Edits to a nanobody against a bacterial DUF4402 protein

The target is a bacterial DUF4402 domain-containing protein, and the sequence used here may be one domain of it. The site spans several strands and neighboring loops, where aromatic and aliphatic side chains lie among arginines.

Target sequence: MRSYLFAAAVMSLFATPALAQSGNVETRTGTIRAQVVRPLVLSHWSGFALRFGRFTAGTTPGTVVITASGGATATGGTTFVSGSTTATDRLIARGEPNRLISITTGPGSVSNGSATMSFTTVPSLPAGFIPAAGAGFFTVGGTLSVPSGQAPGNYTGTYPVTVSYN

Starting nanobody: QVQLVESGGGLVQPGGSLRLSCVDSRSILSLYSNNWYRQAPGKERELVAALSRSGDAGYADSVKGRFTISRDNAKNTVYLQMRDLKPEDTAVYYCNLQRETRLSDGPWGQGTQVTVSS

Modelled complex:
């Protein structure tokens, strides 16, 4: 009788007799394959944020655009003030090295406690391979919609991020 | 070919300080985010600090408040200032460059050993 068991990383061998009759008994060996992969973990370090900067809202609607590569523009009635700091957000995906993952980011809103503005987001890439080191960064840019006459103040908010193995 | 050279490691007592340096021969640090990783014996390599192109800095929980990452573009150097060092900080420390538009990219240095023991 031949038998073997394999985890995905291990293999063993088997043999067969002459194919004559050996009573009415037949034995075969199957192959089992399995893979245990590392959990996919998404982390956000508190020093990073999607930062739309400081700006004035004008008498016409405008936007603030932060590209995933870090470019920043203000459009329409929206104007950056001097010394404004903008940034992409950054997140860490940790998982199985060299495994392809998908990256999706969703829209959100920011609030100063009473007024809101909506924004959309874009990740630096929709998919990528987990690095050999087991973790890597991706960035998130976005587009903030700034209504005419938007109330002043400090606005904060959140947005959803999803990563998955393909 | 980009070459990254780490330096500043050594033997230090618990509670001590070290400043690691990572020099980039191509003078391109301002185009990349700058990362510090470490790997202790028998452990996986872990990301401990990162500095974005815009100057935002982030840290792993295990080092937050004790480590500071910074960059001097004129010297093409990234620093990791480590304070209040603990035995669990013992590792080889690597710097790495990453383009902001890719999940992972860029070269690694050879690493510099940090040993914290009494």
């Amino acid at each position: 009788m031949r038998s073997y068991l394999f985890a995905a990383a291990v293999m063993s061998l088997f043999a067969t007799p002459a194919l004559a009759q050996s009573g009415n008994v037949e034995t075969r060996t199957g192959t089992i394959r399995a893979q245990v992969v590392r959990p996919l973990v998404l982390s956000h370090w508190s020093g990073f944020a999607l930062r739309f900067g400081r700006f004035t809202a004008g008498t016409t609607p405008g936007t603030v655009v932060i590209t995933a590569s870090g470019g920043a523009t203000a459009t329409g009635g929206t104007t950056f003030v001097s010394g404004s700091t903008t940034a992409t957000d950054r997140l860490i995906a940790r998982g199985e090295p060299n495994r392809l993952i998908s990256i999706t980011t969703g829209p959100g809103s920011v609030s100063n406690g009473s007024a809101t503005m909506s924004f959309t987001t874009v990740p630096s890439l929709p998919a990528g391979f987990i690095p050999a080191a087991g973790a890597g960064f991706f960035t998130v840019g976005g587009t903030l919609s700034v209504p005419s006459g938007q109330a002043p103040g400090n606005y904060t908010g959140t947005y959803p991020v999803t990563v998955s193995y393909n | 070919q980009v070459q990254l050279v780490e330096s500043g490691g050594g033997l230090v007592q618990p509670g001590g300080s070290l400043r690691l340096s990572c020099v980039d021969s191509r003078s391109i640090l301002s185009l990349y985010s700058n990362n510090w990783y470490r790997q202790a014996p028998g452990k996986e390599r872990e990301l401990v600090a990162a500095l974005s192109r815009s100057g935002d800095a982030g840290y792993a929980d295990s080092v937050k408040g004790r480590f500071t990452i910074s960059r001097d573009n004129a010297k093409n150097t990234v620093y990791l200032q480590m304070r209040d060092l603990k035995p669990e900080d013992t590792a080889v420390y690597y710097c790495n460059l990453q383009r902001e538009t890719r999940l992972s990219d860029g070269p690694w240095g050879q690493g510099t050993q940090v040993t914290v023991s009494s």

Numbering runs sequentially along each chain and follows no antibody scheme. All structures and binding effects described here are computed, and none has been measured.

In the starting model, the binder's Leu47 and Ala50 lie against target Phe137, while its Glu44, Asp56 and Glu100 form salt bridges with target Arg38, Arg51 and Arg90, respectively. Each step edits the template, meaning the best design so far, and is judged against it.

With Ser33 to Tyr introduced in CDR1, predicted affinity falls sharply. The serine hydrogen bonds to target Arg90, whereas the tyrosine variant has no reliable placement on the target. The ring probably carries the hydroxyl too far out to keep that bond.

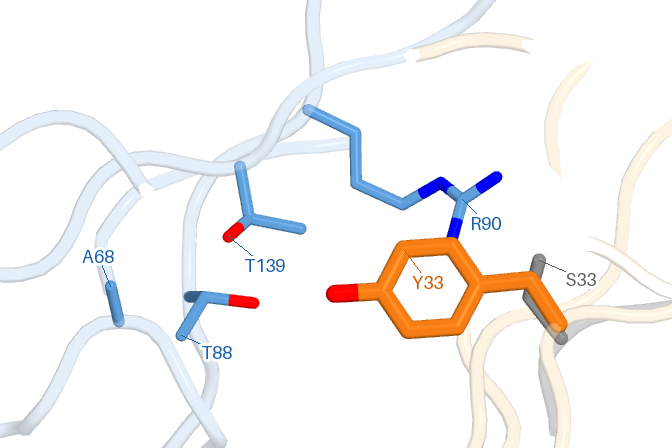
Ser33 to Tyr, overlaid on the template's pose near target Arg90 and Thr139, with the old side chain gray, the new one orange and target residues blue. Throughout, dashed lines are the polar contacts of just the one model drawn; the text goes by what most predictions agree on, which may be fewer bonds.

Consider Asn35 to Ser, also in CDR1. Expected affinity is greatly lowered. The asparagine rests against target Phe137, and without it the binding mode becomes uncertain. Serine may be too short to reach the ring.

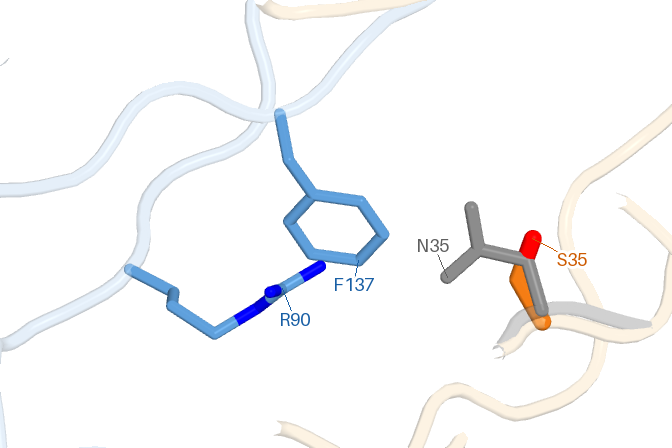
Asn35 to Ser, overlaid on the template's pose beside target Arg90 and Phe137.

Ala50 to Tyr with Ser52 to Gln, both in CDR2, seems to hurt predicted binding badly. In the template, Ala50 contacts target Phe137 and Ser52 grazes target Phe48 and Arg90. The variant finds no convincing fit, which suggests crowding, though either larger side chain could be responsible.

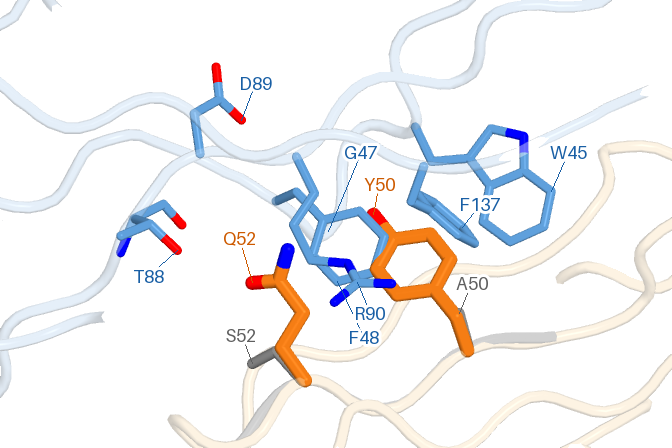
Ala50 to Tyr and Ser52 to Gln, overlaid on the template's pose among target Trp45, Phe48, Arg90 and Phe137.

In the modelled complex, the CDR2 variant Asp56 to Glu binds far less favorably than the template. The aspartate lies against target Phe48 and pairs with target Arg51. Glutamate keeps the charge, yet the variant cannot be placed with confidence, so side chain length appears to matter here.

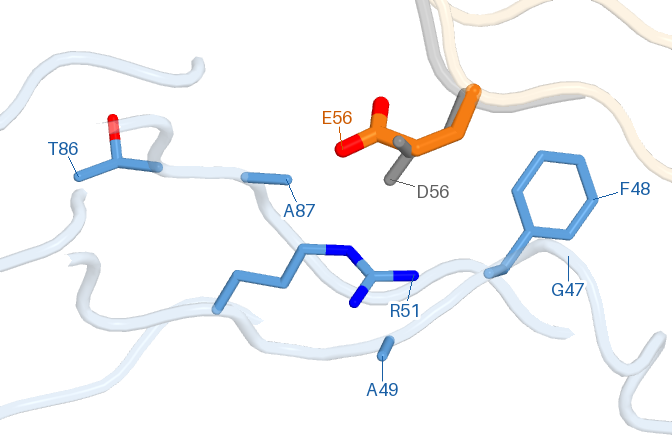
Asp56 to Glu, with target Phe48, Arg51 and Ala87.

Tyr59 to Glu in CDR2 with Leu103 to Ile in CDR3 is predicted to yield a much looser binder. Tyr59 only brushes target Trp45, while Leu103 nestles among target residues including Ile101, Phe129 and Phe138 and shares a backbone hydrogen bond with target Phe137. No dependable pose emerges. The cause could be the new charge near an aromatic ring, or branching next to a bonded backbone.

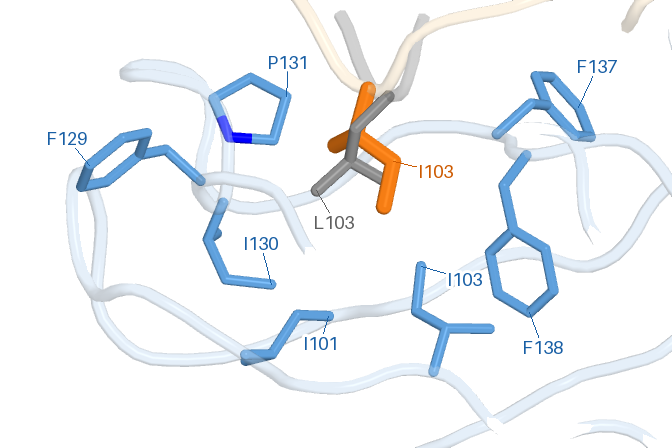
Leu103 to Ile, with target Ile101, Phe129, Phe137 and Phe138.

With Ser54 to Gly and Ala57 to Thr in CDR2, plus Thr101 to Gly and Leu103 to Phe in CDR3, computed affinity drops steeply. Beforehand, Ser54 meets target Ala87, Ala57 skims target Gly47 and Phe48, and Thr101 meets target Ser69. The new contacts are uncertain. The glycines remove side chains and phenylalanine may overfill the leucine's place, but their effects cannot be separated.

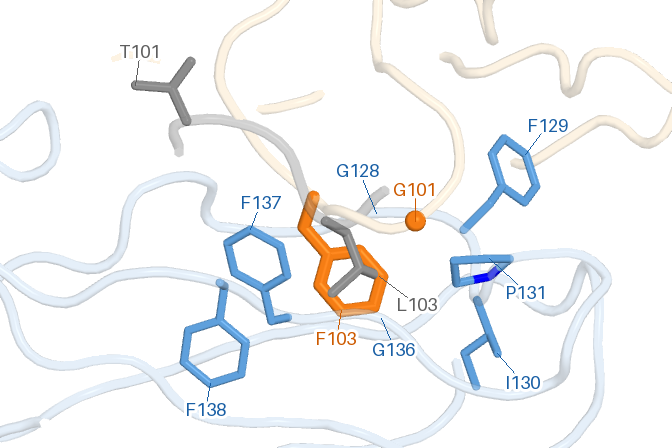
Leu103 to Phe and Thr101 to Gly, with target Phe129, Ile130 and Phe137.

Consider Ala50 to Met with Tyr59 to Phe in CDR2. Predicted affinity is raised, and this design becomes the template. Where alanine reaches only target Phe137, methionine also reaches Trp45, Phe48, Arg90 and Ile92. Phe59 grazes target Trp45 as the tyrosine does. Elsewhere, binder Ser33, Ala60 and Leu103 gain contact with target Phe137, Trp45 and Leu125, respectively, while binder Leu47 leaves Phe137. A flexible, nonpolar chain filling space between the rings is the likeliest explanation, although neither edit is tested alone.

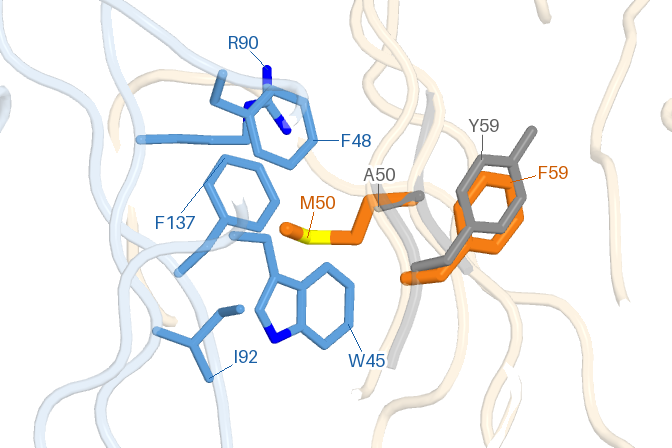
Ala50 to Met and Tyr59 to Phe, with target Trp45, Phe48, Arg90, Ile92 and Phe137.

In simulation, Met50 to Val with Gly58 to Thr in CDR2 gives far less favorable binding than the template. Gly58 sits lightly against target Trp45 and Phe48, and the variant has no settled position. Short, branched valine probably cannot span the space methionine fills, and threonine may crowd the rings.

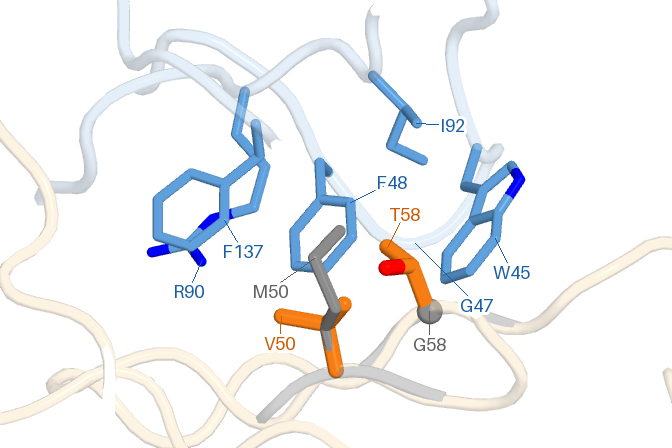
Met50 to Val and Gly58 to Thr, overlaid on the template's pose by target Trp45, Phe48 and Phe137.

Leu103 to Met yields a tighter predicted binder and is carried forward. The leucine contacts target Ile101, Leu125, Gly128, Phe129 and Gly136 through Phe138. Methionine keeps Ile101 and Phe138 and adds target Ile130, while binder Glu100 loses its packing against target Thr139. Breadth of contact therefore does not explain the gain. An unbranched chain may simply settle into this hydrophobic patch with less strain.

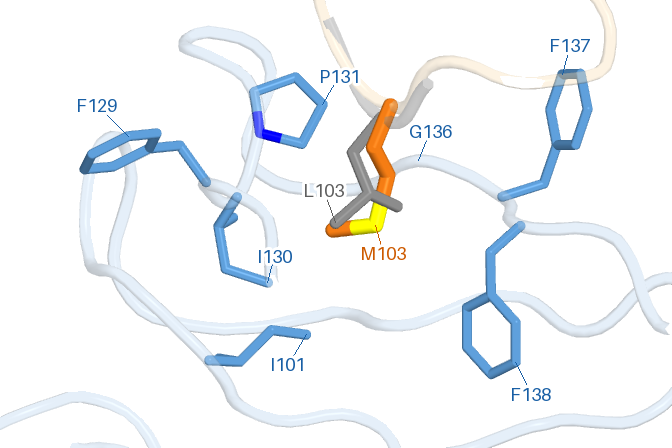
Leu103 to Met, with target Ile101, Ile130 and Phe138.

With Arg99 to Pro introduced in CDR3, modelled affinity holds about steady, and the template is unchanged. Both residues only graze target Phe137. Small shifts elsewhere may cancel out: among them, binder Met103 trades target Ile130 for Gly128, binder Asp105 gains packing against target Ala132, and binder Tyr37 loses its hydrogen bond to the backbone of target Ala135.

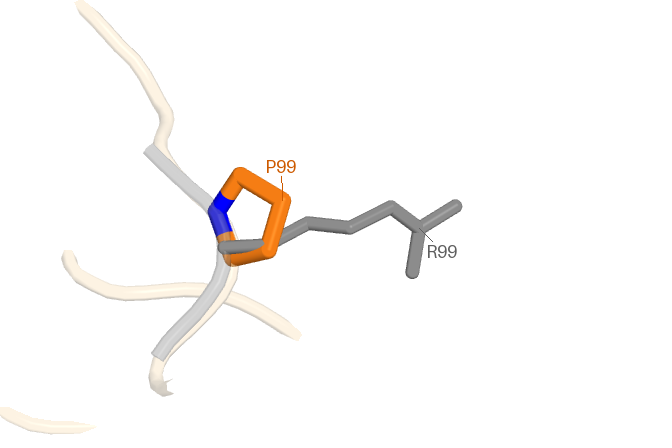
Arg99 to Pro, with no target residue close enough to draw.

Consider Asn35 to Arg. Expected affinity is lowered by a wide margin. Arginine presses against target Phe137, which the asparagine only skims in this template. However, binder Ser33 loses its hydrogen bond to target Arg90, and binder Tyr37 and Asp105 lose theirs to the target backbone. The long, charged side chain seems to gain its contact at the expense of these bonds.

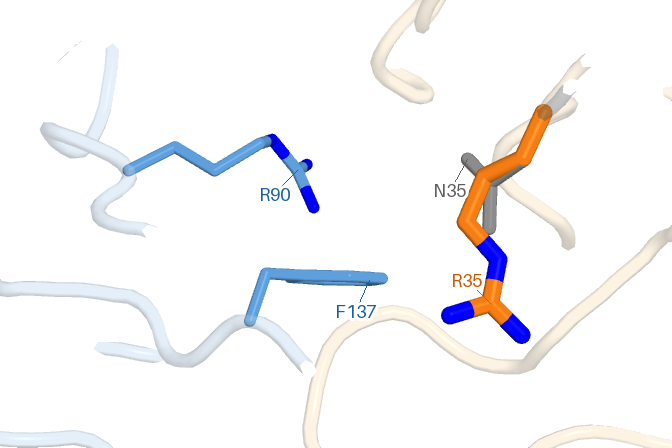
Asn35 to Arg, with target Arg90 and Phe137.

Arg99 to Pro with Arg102 to Glu in CDR3 seems hardly to matter for predicted binding, and the pair is not kept. Both positions remain at the fringe of target Phe137, and binder Asp105 gains packing against target Ala132. Tolerance of such a swing in charge suggests that neither arginine does much at the interface.

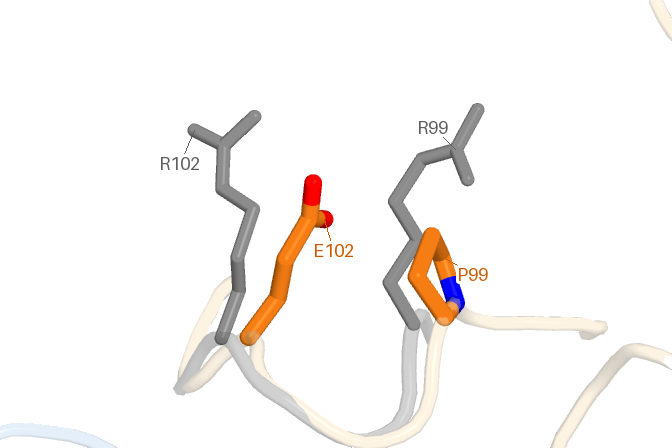
Arg99 to Pro and Arg102 to Glu, with no target residue close enough to draw.

The variant with Arg53 to Thr and Ser54 to Gly in CDR2, plus Arg99 to Pro and Asp105 to Thr in CDR3, is computed to bind more favorably and becomes the template. Positions 53 and 54 give up faint contacts with target Ser69, Thr86 and Ala87. Position 105 loses both its packing against target Pro131 and its hydrogen bond to the backbone of target Ala132. Meanwhile, binder Asn35 closes on target Phe137 and binder Met103 on target Gly128. The edited residues' own contacts do not explain the improvement. The loops may seat better overall, but no single edit can be credited.

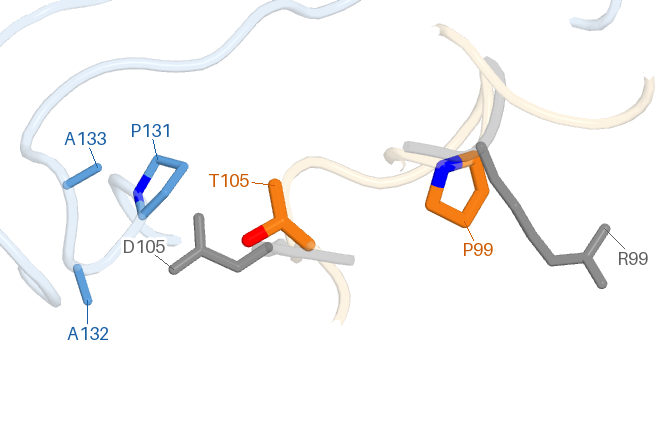
Asp105 to Thr and Arg99 to Pro, with target Pro131, Ala132 and Ala133.

Gly58 to Arg with Thr101 to Tyr is expected to yield a far looser binder. The glycine lies by target Trp45 and Phe48, and the threonine against target Ser69. With both enlarged, no trustworthy complex is obtained, perhaps because one or both positions lack room.

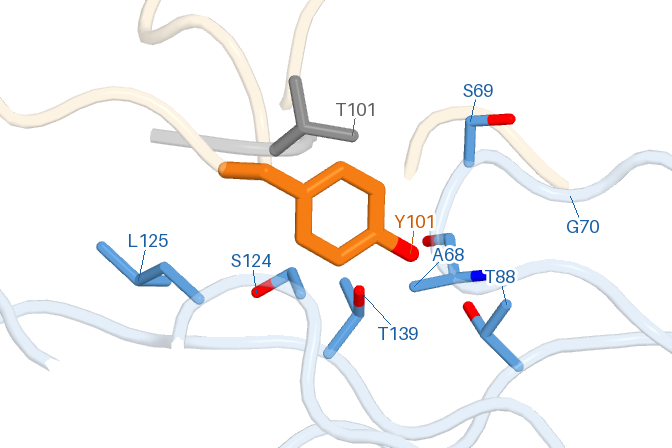
Thr101 to Tyr, overlaid on the template's pose near target Ser69, Leu125 and Thr139.

With Arg102 to Lys introduced, predicted affinity stays about level, and the template keeps its arginine. Either side chain makes only glancing contact with target Phe137, which fits the earlier tolerance of glutamate here.

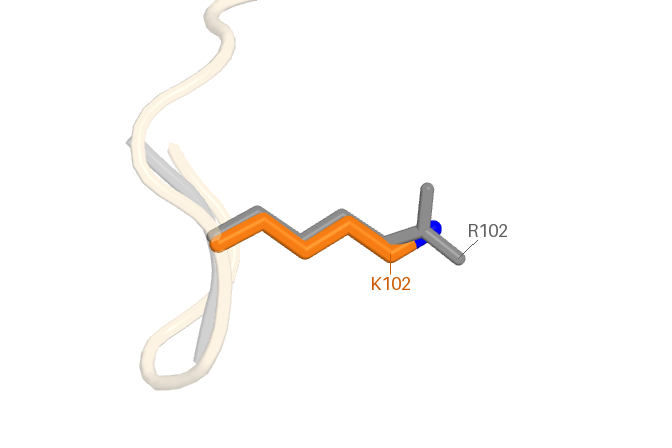
Arg102 to Lys, with no target residue close enough to draw.

Consider Leu31 to Ile and Ser33 to Ile in CDR1, together with the reversions Met50 to Ala and Phe59 to Tyr. Computed affinity is much lowered, and the pose is unresolved. Leu31 has no lasting target contact and Phe59 very little. The likelier causes are that Ile33 lacks a hydroxyl for target Arg90 and that Ala50 vacates the space between the target's rings.

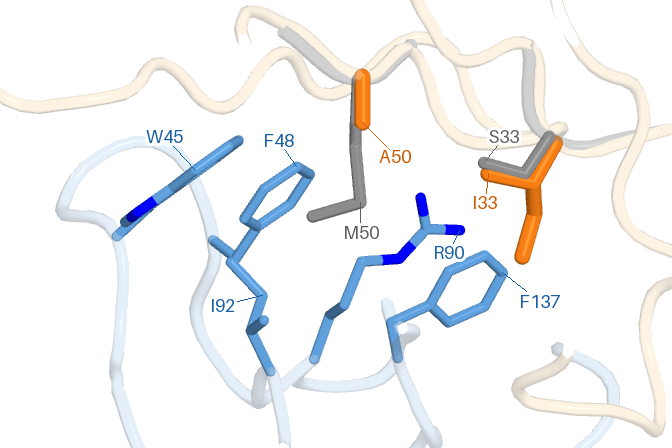
Met50 to Ala and Ser33 to Ile, overlaid on the template's pose among target Trp45, Phe48, Arg90 and Phe137.

Ser52 to Thr seems to hurt modelled binding severely. Serine just touches target Phe48 and Arg90, whereas threonine presses against both. The added contact does not itself account for the loss, though the extra methyl group may be intruding on an already full space.

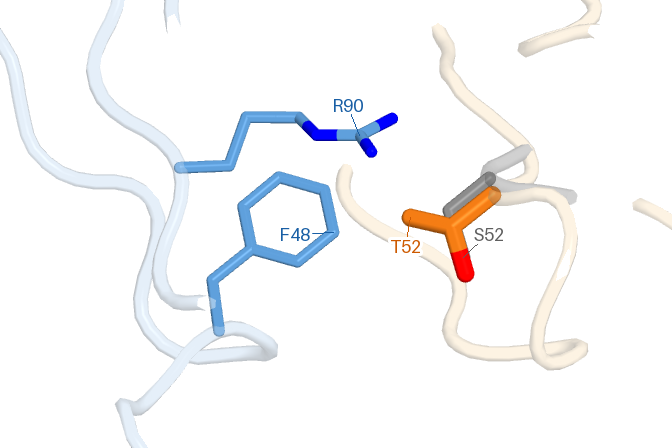
Ser52 to Thr, with target Phe48 and Arg90.

In simulation, the Gly58 to Lys variant binds far less favorably than the template. The glycine's light contact with target Trp45 and Phe48 gives way to an undefined binding mode. This lone edit agrees with the threonine and arginine combinations, suggesting little room for a side chain here.

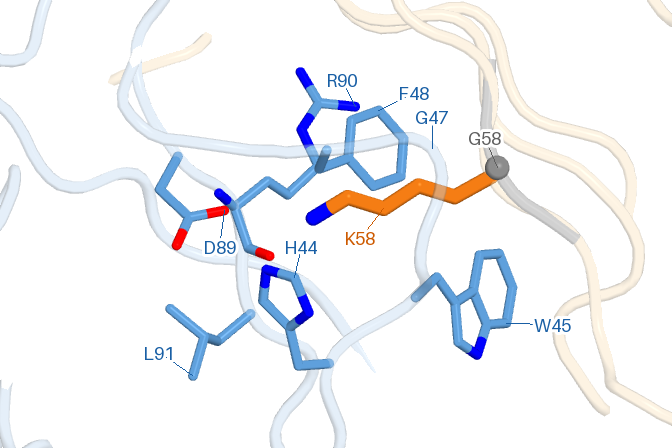
Gly58 to Lys, overlaid on the template's pose by target Trp45, Gly47 and Phe48.

The best design carries Ala50 to Met, Arg53 to Thr, Ser54 to Gly, Tyr59 to Phe, Arg99 to Pro, Leu103 to Met and Asp105 to Thr. It is predicted to bind far better than the starting nanobody, and its interface is modelled with confidence.

Final sequence: QVQLVESGGGLVQPGGSLRLSCVDSRSILSLYSNNWYRQAPGKERELVAMLSTGGDAGFADSVKGRFTISRDNAKNTVYLQMRDLKPEDTAVYYCNLQPETRMSTGPWGQGTQVTVSS

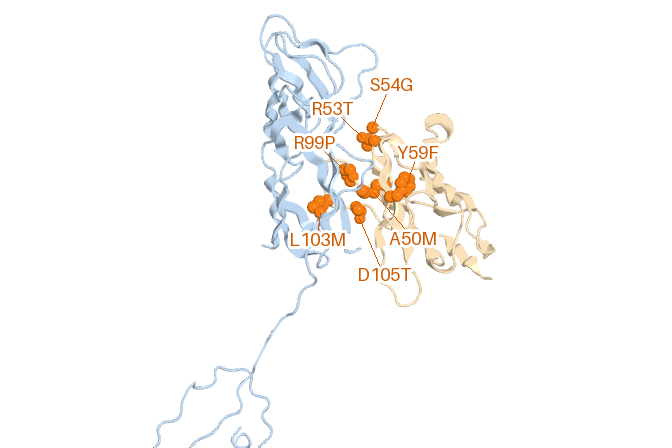
The final complex, with the target pale blue, the binder pale orange and side chains that differ from the start as orange spheres.

The predictions favor flexible, unbranched hydrophobic side chains at two binder positions. Met50 lies among target Trp45, Phe48, Arg90, Ile92 and Phe137, and Met103 ends up against target Ile101, Leu125 and Gly128. Only the second is supported by a lone edit. Around them, the models prefer compact polar residues: Ser33 to bond with target Arg90, Asn35 beside target Phe137, and Asp56 to pair with target Arg51. The salt bridges from binder Glu44 and Glu100, and the hydrogen bonds from binder Tyr37 and Gln98 to the target backbone, also feature in the final interface, although no step edits those residues.

Binder positions 99 and 102 tolerate the replacements tried, and 53, 54 and 105 need no steady target contact. The predictions argue against adding bulk at Ser33, Ser52 or Gly58, and against resizing Asn35 or Asp56. At positions 52 and 56, even one extra carbon brings a large loss in expected binding.